Student: The target is a ChsH2 rubredoxin-like zinc ribbon domain-containing protein from Patulibacter, or possibly one domain of it. Its sequence is: MSTPLRIPICDRCALALWPPRTLCPRCGGGAWREGDGSRGRAEQTTDLTGDGAPRLATVRLDAGPVVIARAPGVAAGDRVTLSLDAGALQADPDPGSHDRG

The starting design is a 90-residue minibinder: SLKKPKEYIYEMHDDPLYWIVASMGIDRKKILKMSKKDLIKIIKGDKKAKKFGIKQFKKYGKEYKKYYKGPGLESLVDEYTNENLNLLKN

Predicted complex (target, then binder):
């Protein structure tokens, strides 16, 4: 079972980040609101070695932060949806991203 | 209470070692018991993961500084980035 990624946003300075922190690294604030972290674009991908090894990606979230996720079927440049699954992030291609070929 | 400056950077977006290893399928409970040297060793054991990690620290080290501005934080980001690049490369 996975859930769309929700990310902390600092109430004081609006910095969005992942993973959650106790204090905002930009302004020192301790109050956080929850924001949408489920939308982004893959920037880099790599296929790890071995049969069945996962593909990894760096994903720039629309909200700003860069995260690392498992990214089956994702090519660099693809729009993706992020979810948290069993302690790791998963990036899935958005509809239409798969038609490259 | 405030954490040590290095721990702040570790919390801030810059846990590529953890997230790479977690994305490789290693259980979170096992990862949390691992040292930094253990994580580095796992990543270096896969040449694709090693290259990916080096690229992550090179490309996004500058990005971290855009977001983490405060007394001493920029130099700590540089120290963290260089430390991990050296560990991955050597």
């Amino acid at each position: 079972m996975s859930t769309p990624l929700r990310i902390p946003i600092c109430d004081r300075c609006a910095l969005a980040l992942w993973p959650p922190r106790t204090l905002c690294p930009r302004c020192g604030g301790g109050a956080w609101r929850e924001g949408d972290g489920s939308r982004g674009r893959a920037e880099q991908t790599t296929d790890l070695t071995g049969d069945g090894a996962p593909r990894l990606a760096t994903v720039r979230l629309d909200a700003g932060p860069v995260v690392i996720a498992r990214a089956p079927g994702v090519a660099a440049g693809d729009r993706v949806t992020l979810s948290l699954d069993a302690g790791a992030l998963q990036a899935d291609p958005d509809p239409g991203s798969h038609d490259r070929g | 209470s405030l954490k040590k400056p290095k721990e702040y950077i570790y919390e801030m977006h810059d846990d590529p070692l953890y997230w790479i290893v977690a994305s490789m399928g290693i259980d979170r409970k096992k990862i949390l018991k691992m040292s930094k040297k253990d994580l580095i060793k796992i990543i270096k054991g896969d040449k694709k993961a090693k290259k990916f990690g080096i690229k992550q620290f090179k490309k996004y080290g500058k990005e971290y500084k855009k977001y983490y501005k405060g007394p001493g934080l920029e130099s700590l980001v540089d120290e963290y980035t260089n430390e991990n690049l050296n560990l991955l490369k050597n």

What is the site like?

Tutor: It spans several strands and neighbouring loops, with hydrophobic side chains among polar and charged ones. The binder meets it mainly through helices 1 and 4. All structures and binding effects here come from a model's assessment of the interface, not from measurement.

Student: What happens with arginine in place of the binder's Tyr68?

Tutor: The variant is a better predicted binder and becomes the parent sequence. In this loop, tyrosine rests on the target's Pro25, whereas arginine lies against the target's Arg21. Arginines can stack despite their like charges, but the gain might also come from a new contact between binder Tyr67 and target Pro65.

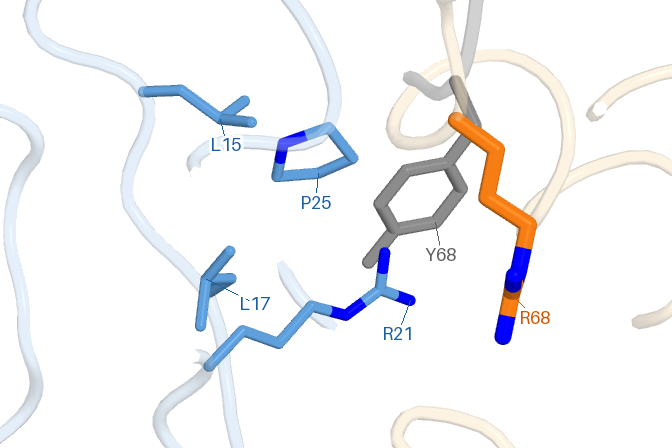
Arginine (orange) in place of Tyr68 (gray), with target Leu15, Leu17, Arg21 and Pro25 in blue. In every panel, a dashed line is a polar contact in that particular model; the text follows the consensus of the predictions, so the two can differ.

Student: And alanine in place of Tyr60, with tryptophan in place of Lys69?

Tutor: That underperforms in silico, so the parent sequence stays. On helix 4, Tyr60 hydrogen-bonds to target Glu43 and covers target Thr58 and Val66; alanine keeps no steady contact. The loop tryptophan reaches target Pro25, and the binder shifts. Losing the tyrosine is a plausible cause, though the mutations are not separated.

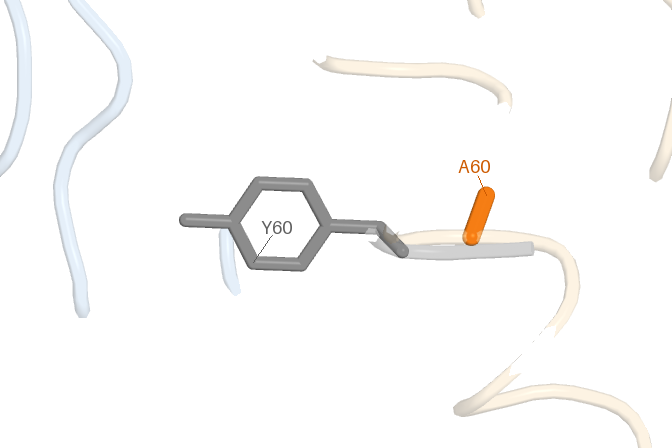
Alanine in place of Tyr60, with the old binder laid onto the new pose.

Student: What about leucine in place of Ile20, glycine in place of Ser23 and phenylalanine in place of Pro71?

Tutor: Predicted binding is about the same, and none is kept. On helix 1, leucine still meets target Ile68, and glycine preserves a backbone hydrogen bond to target Arg70, which needs no side chain. The loop phenylalanine adds contact with target Pro25 and Arg26, while helix 4 loses some contacts.

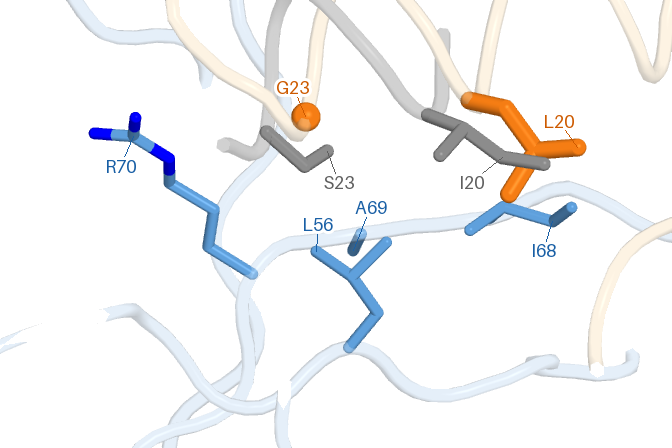
Glycine in place of Ser23 and leucine in place of Ile20, with target Leu56, Ile68, Ala69 and Arg70.

Student: Alanine in place of Ser1, and proline in place of Asp46?

Tutor: This is a far poorer predicted binder and is dropped. Ser1 hardly reaches the target, but the loop residue Asp46 hydrogen-bonds to both the backbone and side chain of target Thr49. The variant cannot be placed reliably. Proline lacks the carboxylate and restricts the backbone, making it the likelier culprit.

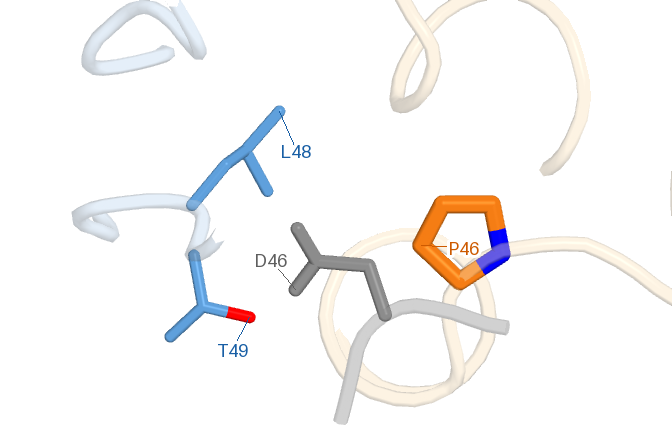
Proline in place of Asp46, with target Leu48 and Thr49.

Student: How does leucine in place of Ala49 fare?

Tutor: It underperforms badly in silico and is set aside. Alanine on helix 4 only grazes target Leu48; leucine sits against it, while binder Lys48 loses that contact and binder Phe52 leaves target Gln44. The added bulk may unsettle its neighbours in this parent sequence.

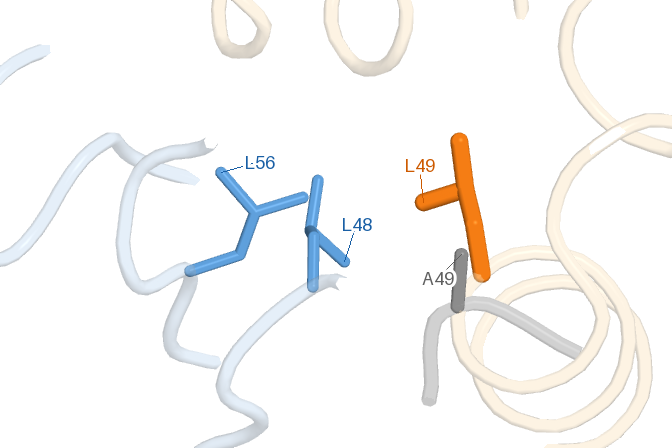
Leucine in place of Ala49, with target Leu48 and Leu56.

Student: What about glutamine in place of Trp19, leucine in place of Ala49 and leucine in place of Tyr67?

Tutor: Together they outperform the parent sequence in silico, and all three carry forward. On helix 1, tryptophan lies against target Trp18, Pro19 and Ile68; glutamine keeps only Ile68 but hydrogen-bonds to its backbone, a natural partner for an amide. On helix 4, Leu67 keeps target Leu15 and trades target Gly64 and Pro65 for Pro25. Leu49 again meets target Leu48. Since it is harmful alone, the other mutations and the shifted pose may accommodate it, but none can take sole credit.

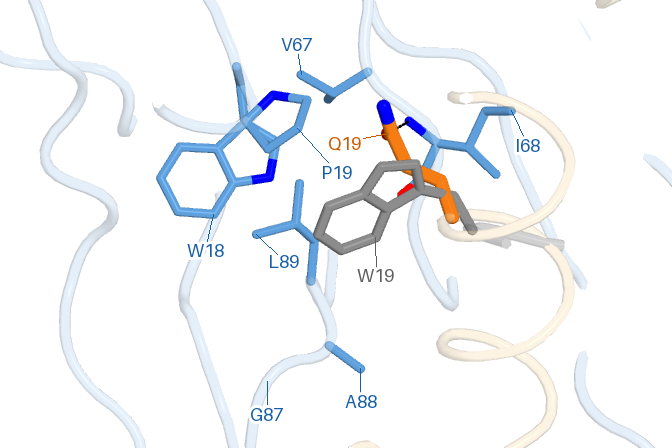
Glutamine in place of Trp19, with target residues including Trp18, Pro19 and Ile68.

Student: And phenylalanine in place of both Pro16 and Pro71?

Tutor: The result is a poorer predicted binder, so both prolines stay. Pro16 on helix 1 only brushes target Ile68, and Pro71 has no steady partner. Phe16 reaches target Val66 and Ile68, and Phe71 target Arg26. However, binder Phe52, Gln56 and Lys59 each lose a contact, so the rings may come at helix 4's expense.

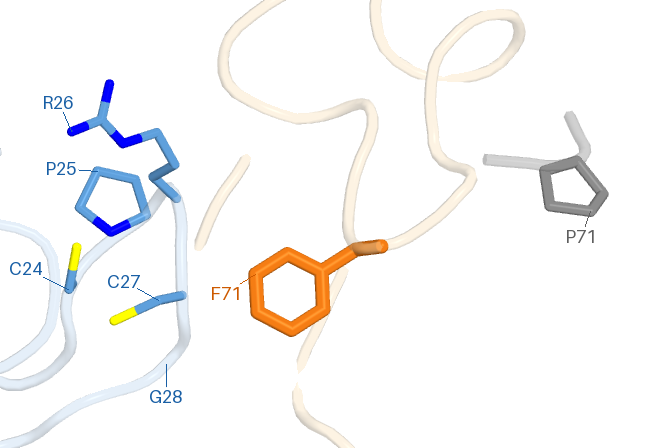
Phenylalanine in place of Pro71, near target Pro25 and Arg26, with the old binder laid onto the new pose.

Student: Glutamine in place of Tyr8, with leucine in place of His13?

Tutor: This variant outperforms in silico and becomes the parent sequence. Both positions are on helix 1. Tyrosine only skims target Arg21, whereas glutamine hydrogen-bonds to the backbone of target Leu23 and rests on target Pro25. Position 13 has no steady target contact either way. The new bond is an attractive explanation, though leucine could also help by favoring the helix.

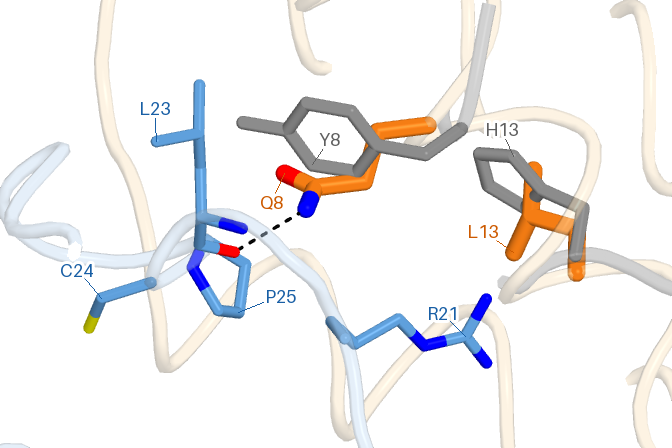
Glutamine in place of Tyr8 and leucine in place of His13, with target Arg21, Leu23, Cys24 and Pro25.

Student: What of lysine in place of Gln8 and phenylalanine in place of Leu67?

Tutor: They make a much poorer predicted binder and are discarded. Lysine loses glutamine's hydrogen bond and finds no lasting partner. Phenylalanine keeps target Leu15 and adds target Pro25 and Arg26, while binder Ala22 and Ser23 lose contacts. That suggests a looser helix 1.

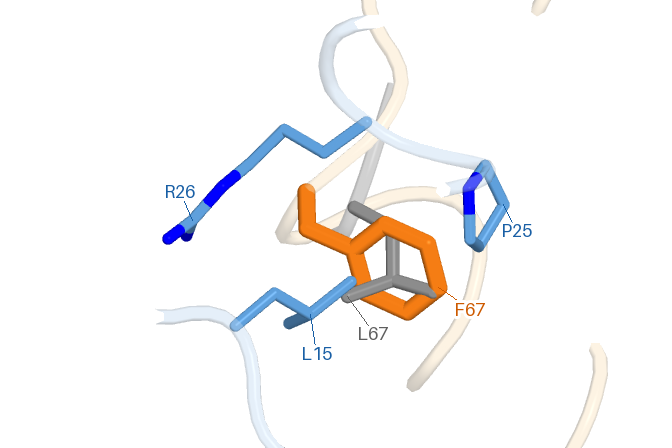
Phenylalanine in place of Leu67, with target Leu15, Pro25 and Arg26.

Student: And leucine in place of the binder's Lys48?

Tutor: It underperforms by a wide margin in silico, so lysine stays. Lysine on helix 4 has only glancing contact with target Thr46 and Asp47. Leucine lies against target Asp47, Leu48 and Thr49, and its backbone bonds to target Thr46. But the binder shifts, and its Gln8, Glu11 and Met12 lose contacts with target Pro25 or Arg21. Closing one end of the interface seems to open the other.

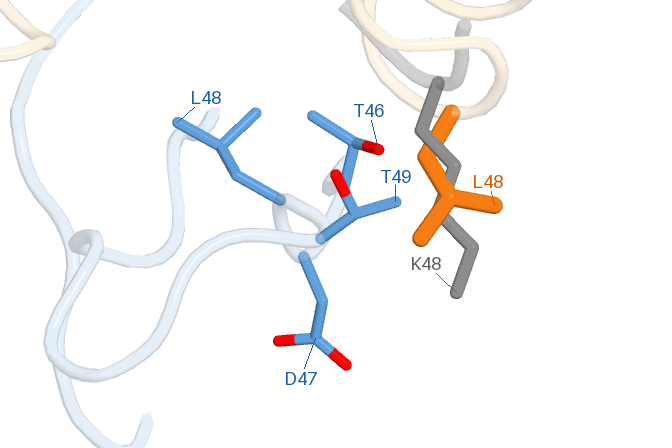
Leucine in place of Lys48, with target Thr46, Asp47, Leu48 and Thr49.

Student: Lysine in place of Ala22?

Tutor: It is a comparable predicted binder and is not kept. Alanine on helix 1 sits against target Ala88, while lysine merely brushes target Gly87 and Ala88. That small contact appears dispensable.

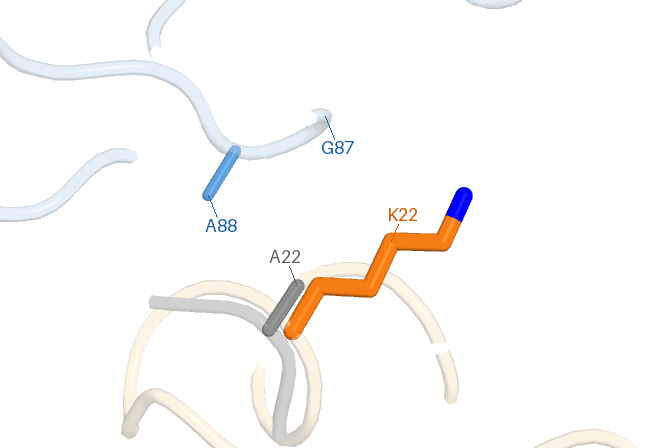
Lysine in place of Ala22, with target Gly87 and Ala88.

Student: How about asparagine in place of Arg28?

Tutor: Little changes in silico, and the parent sequence stands. Either side chain on helix 2 only grazes target Ala86 and Gly87, so the position looks peripheral.

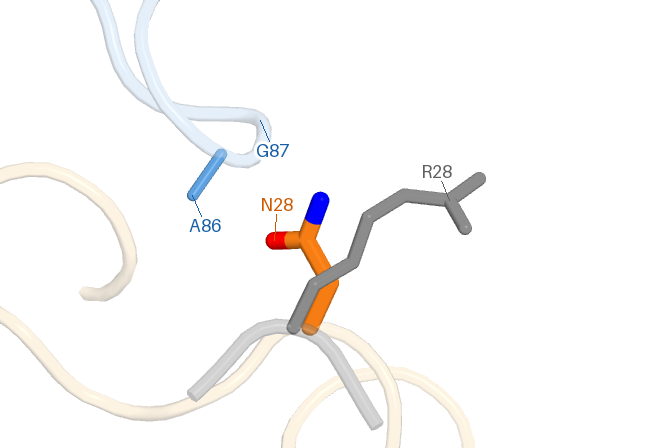
Asparagine in place of Arg28, with target Ala86 and Gly87.

Student: And methionine in place of Gln19?

Tutor: It performs about equally in silico, so glutamine remains. Methionine gives up the hydrogen bond to target Ile68 but lies against both that residue and target Val67. Nonpolar contact may make up for the bond.

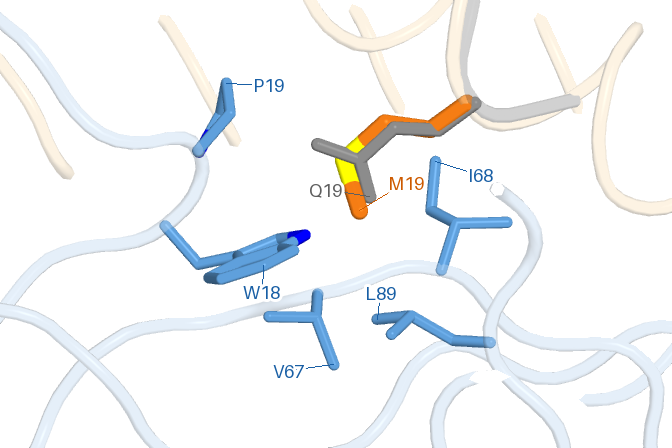
Methionine in place of Gln19, with target residues including Val67 and Ile68.

Student: What happens with leucine in place of Gln8 and asparagine in place of Gln56?

Tutor: The variant is a far poorer predicted binder and is dropped. Leucine's side chain cannot hydrogen-bond to target Leu23 and has no steady contact. On helix 4, Gln56 bonds to target Gln44 and Thr58 and touches target Ile68; the shorter asparagine keeps only the Thr58 bond. The pose shifts, and either loss could be responsible.

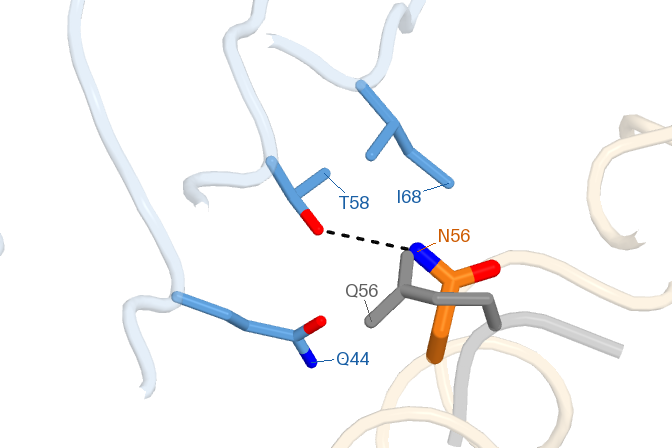
Asparagine in place of Gln56, with target Gln44, Thr58 and Ile68.

Student: Lysine in place of Gln8, tyrosine in place of Ile20 and methionine in place of Phe52?

Tutor: That underperforms severely in silico, and none is kept. No dependable pose emerges, so only the old contacts offer clues. Gln8 bonds to target Leu23, Ile20 meets target Ile68, and Phe52 on helix 4 spreads across the target's strands, including Thr46, Leu56 and Ile68. Flexible methionine may replace that ring poorly, tyrosine may crowd the interface, or the lost glutamine may matter.

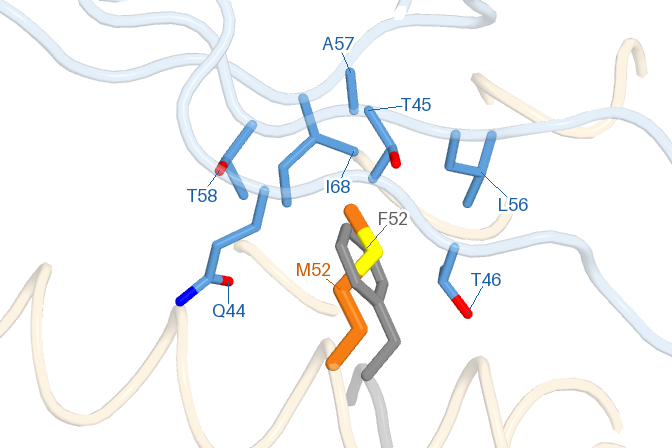
Methionine in place of Phe52, with target residues including Thr46, Leu56 and Ile68.

Student: What about tryptophan in place of Lys4 and glutamine in place of Glu11?

Tutor: Predicted binding is essentially unchanged, and the parent sequence stays. On helix 1, neither residue at position 4 holds the target. Gln11 loses the salt bridge to target Arg21, which suggests that bridge is not essential, perhaps because binder Asp15 also pairs with that arginine.

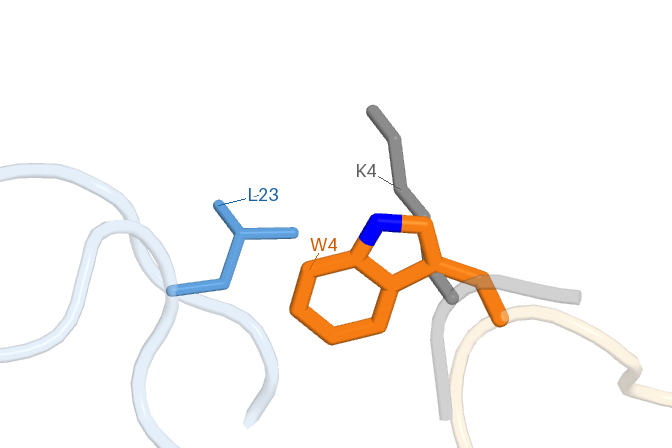
Tryptophan in place of Lys4, with target Leu23.

Student: And tyrosine in place of Ser23, with asparagine in place of Gln56?

Tutor: This is a much poorer predicted binder and is not adopted. Serine fits against target Leu56, Ala69 and Arg70. Tyrosine leaves Ala69, extends to target Ile68 and Ala88, and bonds to the backbone of target Leu89. Asparagine again keeps only its bond to target Thr58. The binder shifts, and helix 1 loses contacts with target Arg21 and Pro25. The bulky ring, the shorter amide or both may be to blame.

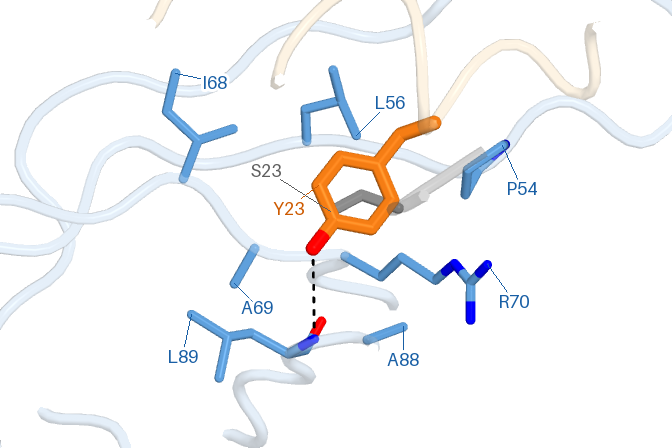
Tyrosine in place of Ser23, with target residues including Leu56, Arg70 and Leu89.

Student: Which design comes out best?

Tutor: The one carrying Gln8, Leu13, Gln19, Leu49, Leu67 and Arg68. It is a far better predicted binder than the start, with a confidently modelled interface: SLKKPKEQIYEMLDDPLYQIVASMGIDRKKILKMSKKDLIKIIKGDKKLKKFGIKQFKKYGKEYKKLRKGPGLESLVDEYTNENLNLLKN

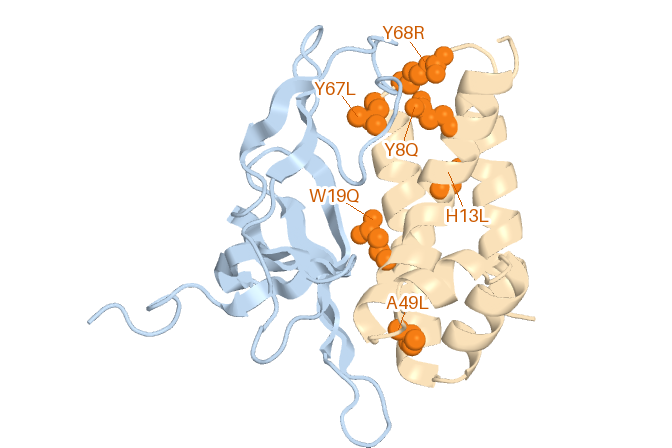
The final complex, with the target pale blue, the binder pale orange and side chains that differ from the start as orange spheres.

Student: So what does this target want from a binder?

Tutor: The predictions favor two helices gathered around target Ile68, with hydrogen bonds at both ends of the site. On helix 1, that means glutamine at 8 for the backbone of target Leu23, glutamine or methionine at 19, an aliphatic residue at 20 and probably a small one at 23. In the loop, Asp46 suits target Thr49. On helix 4, they favor aromatic Phe52 and Tyr60 over the strands, with Gln56 long enough to reach both target Gln44 and Thr58. Most of these preferences are inferred from combined mutations. Binder positions 4, 11, 22 and 28 tolerate the replacements tried.

The predictions argue against proline at 46, leucine at 48, and shortening the side chains at 56 or 60, while leucine at 49 fares well only alongside other mutations. Added bulk deserves caution, because a new local contact often comes with losses elsewhere in the interface.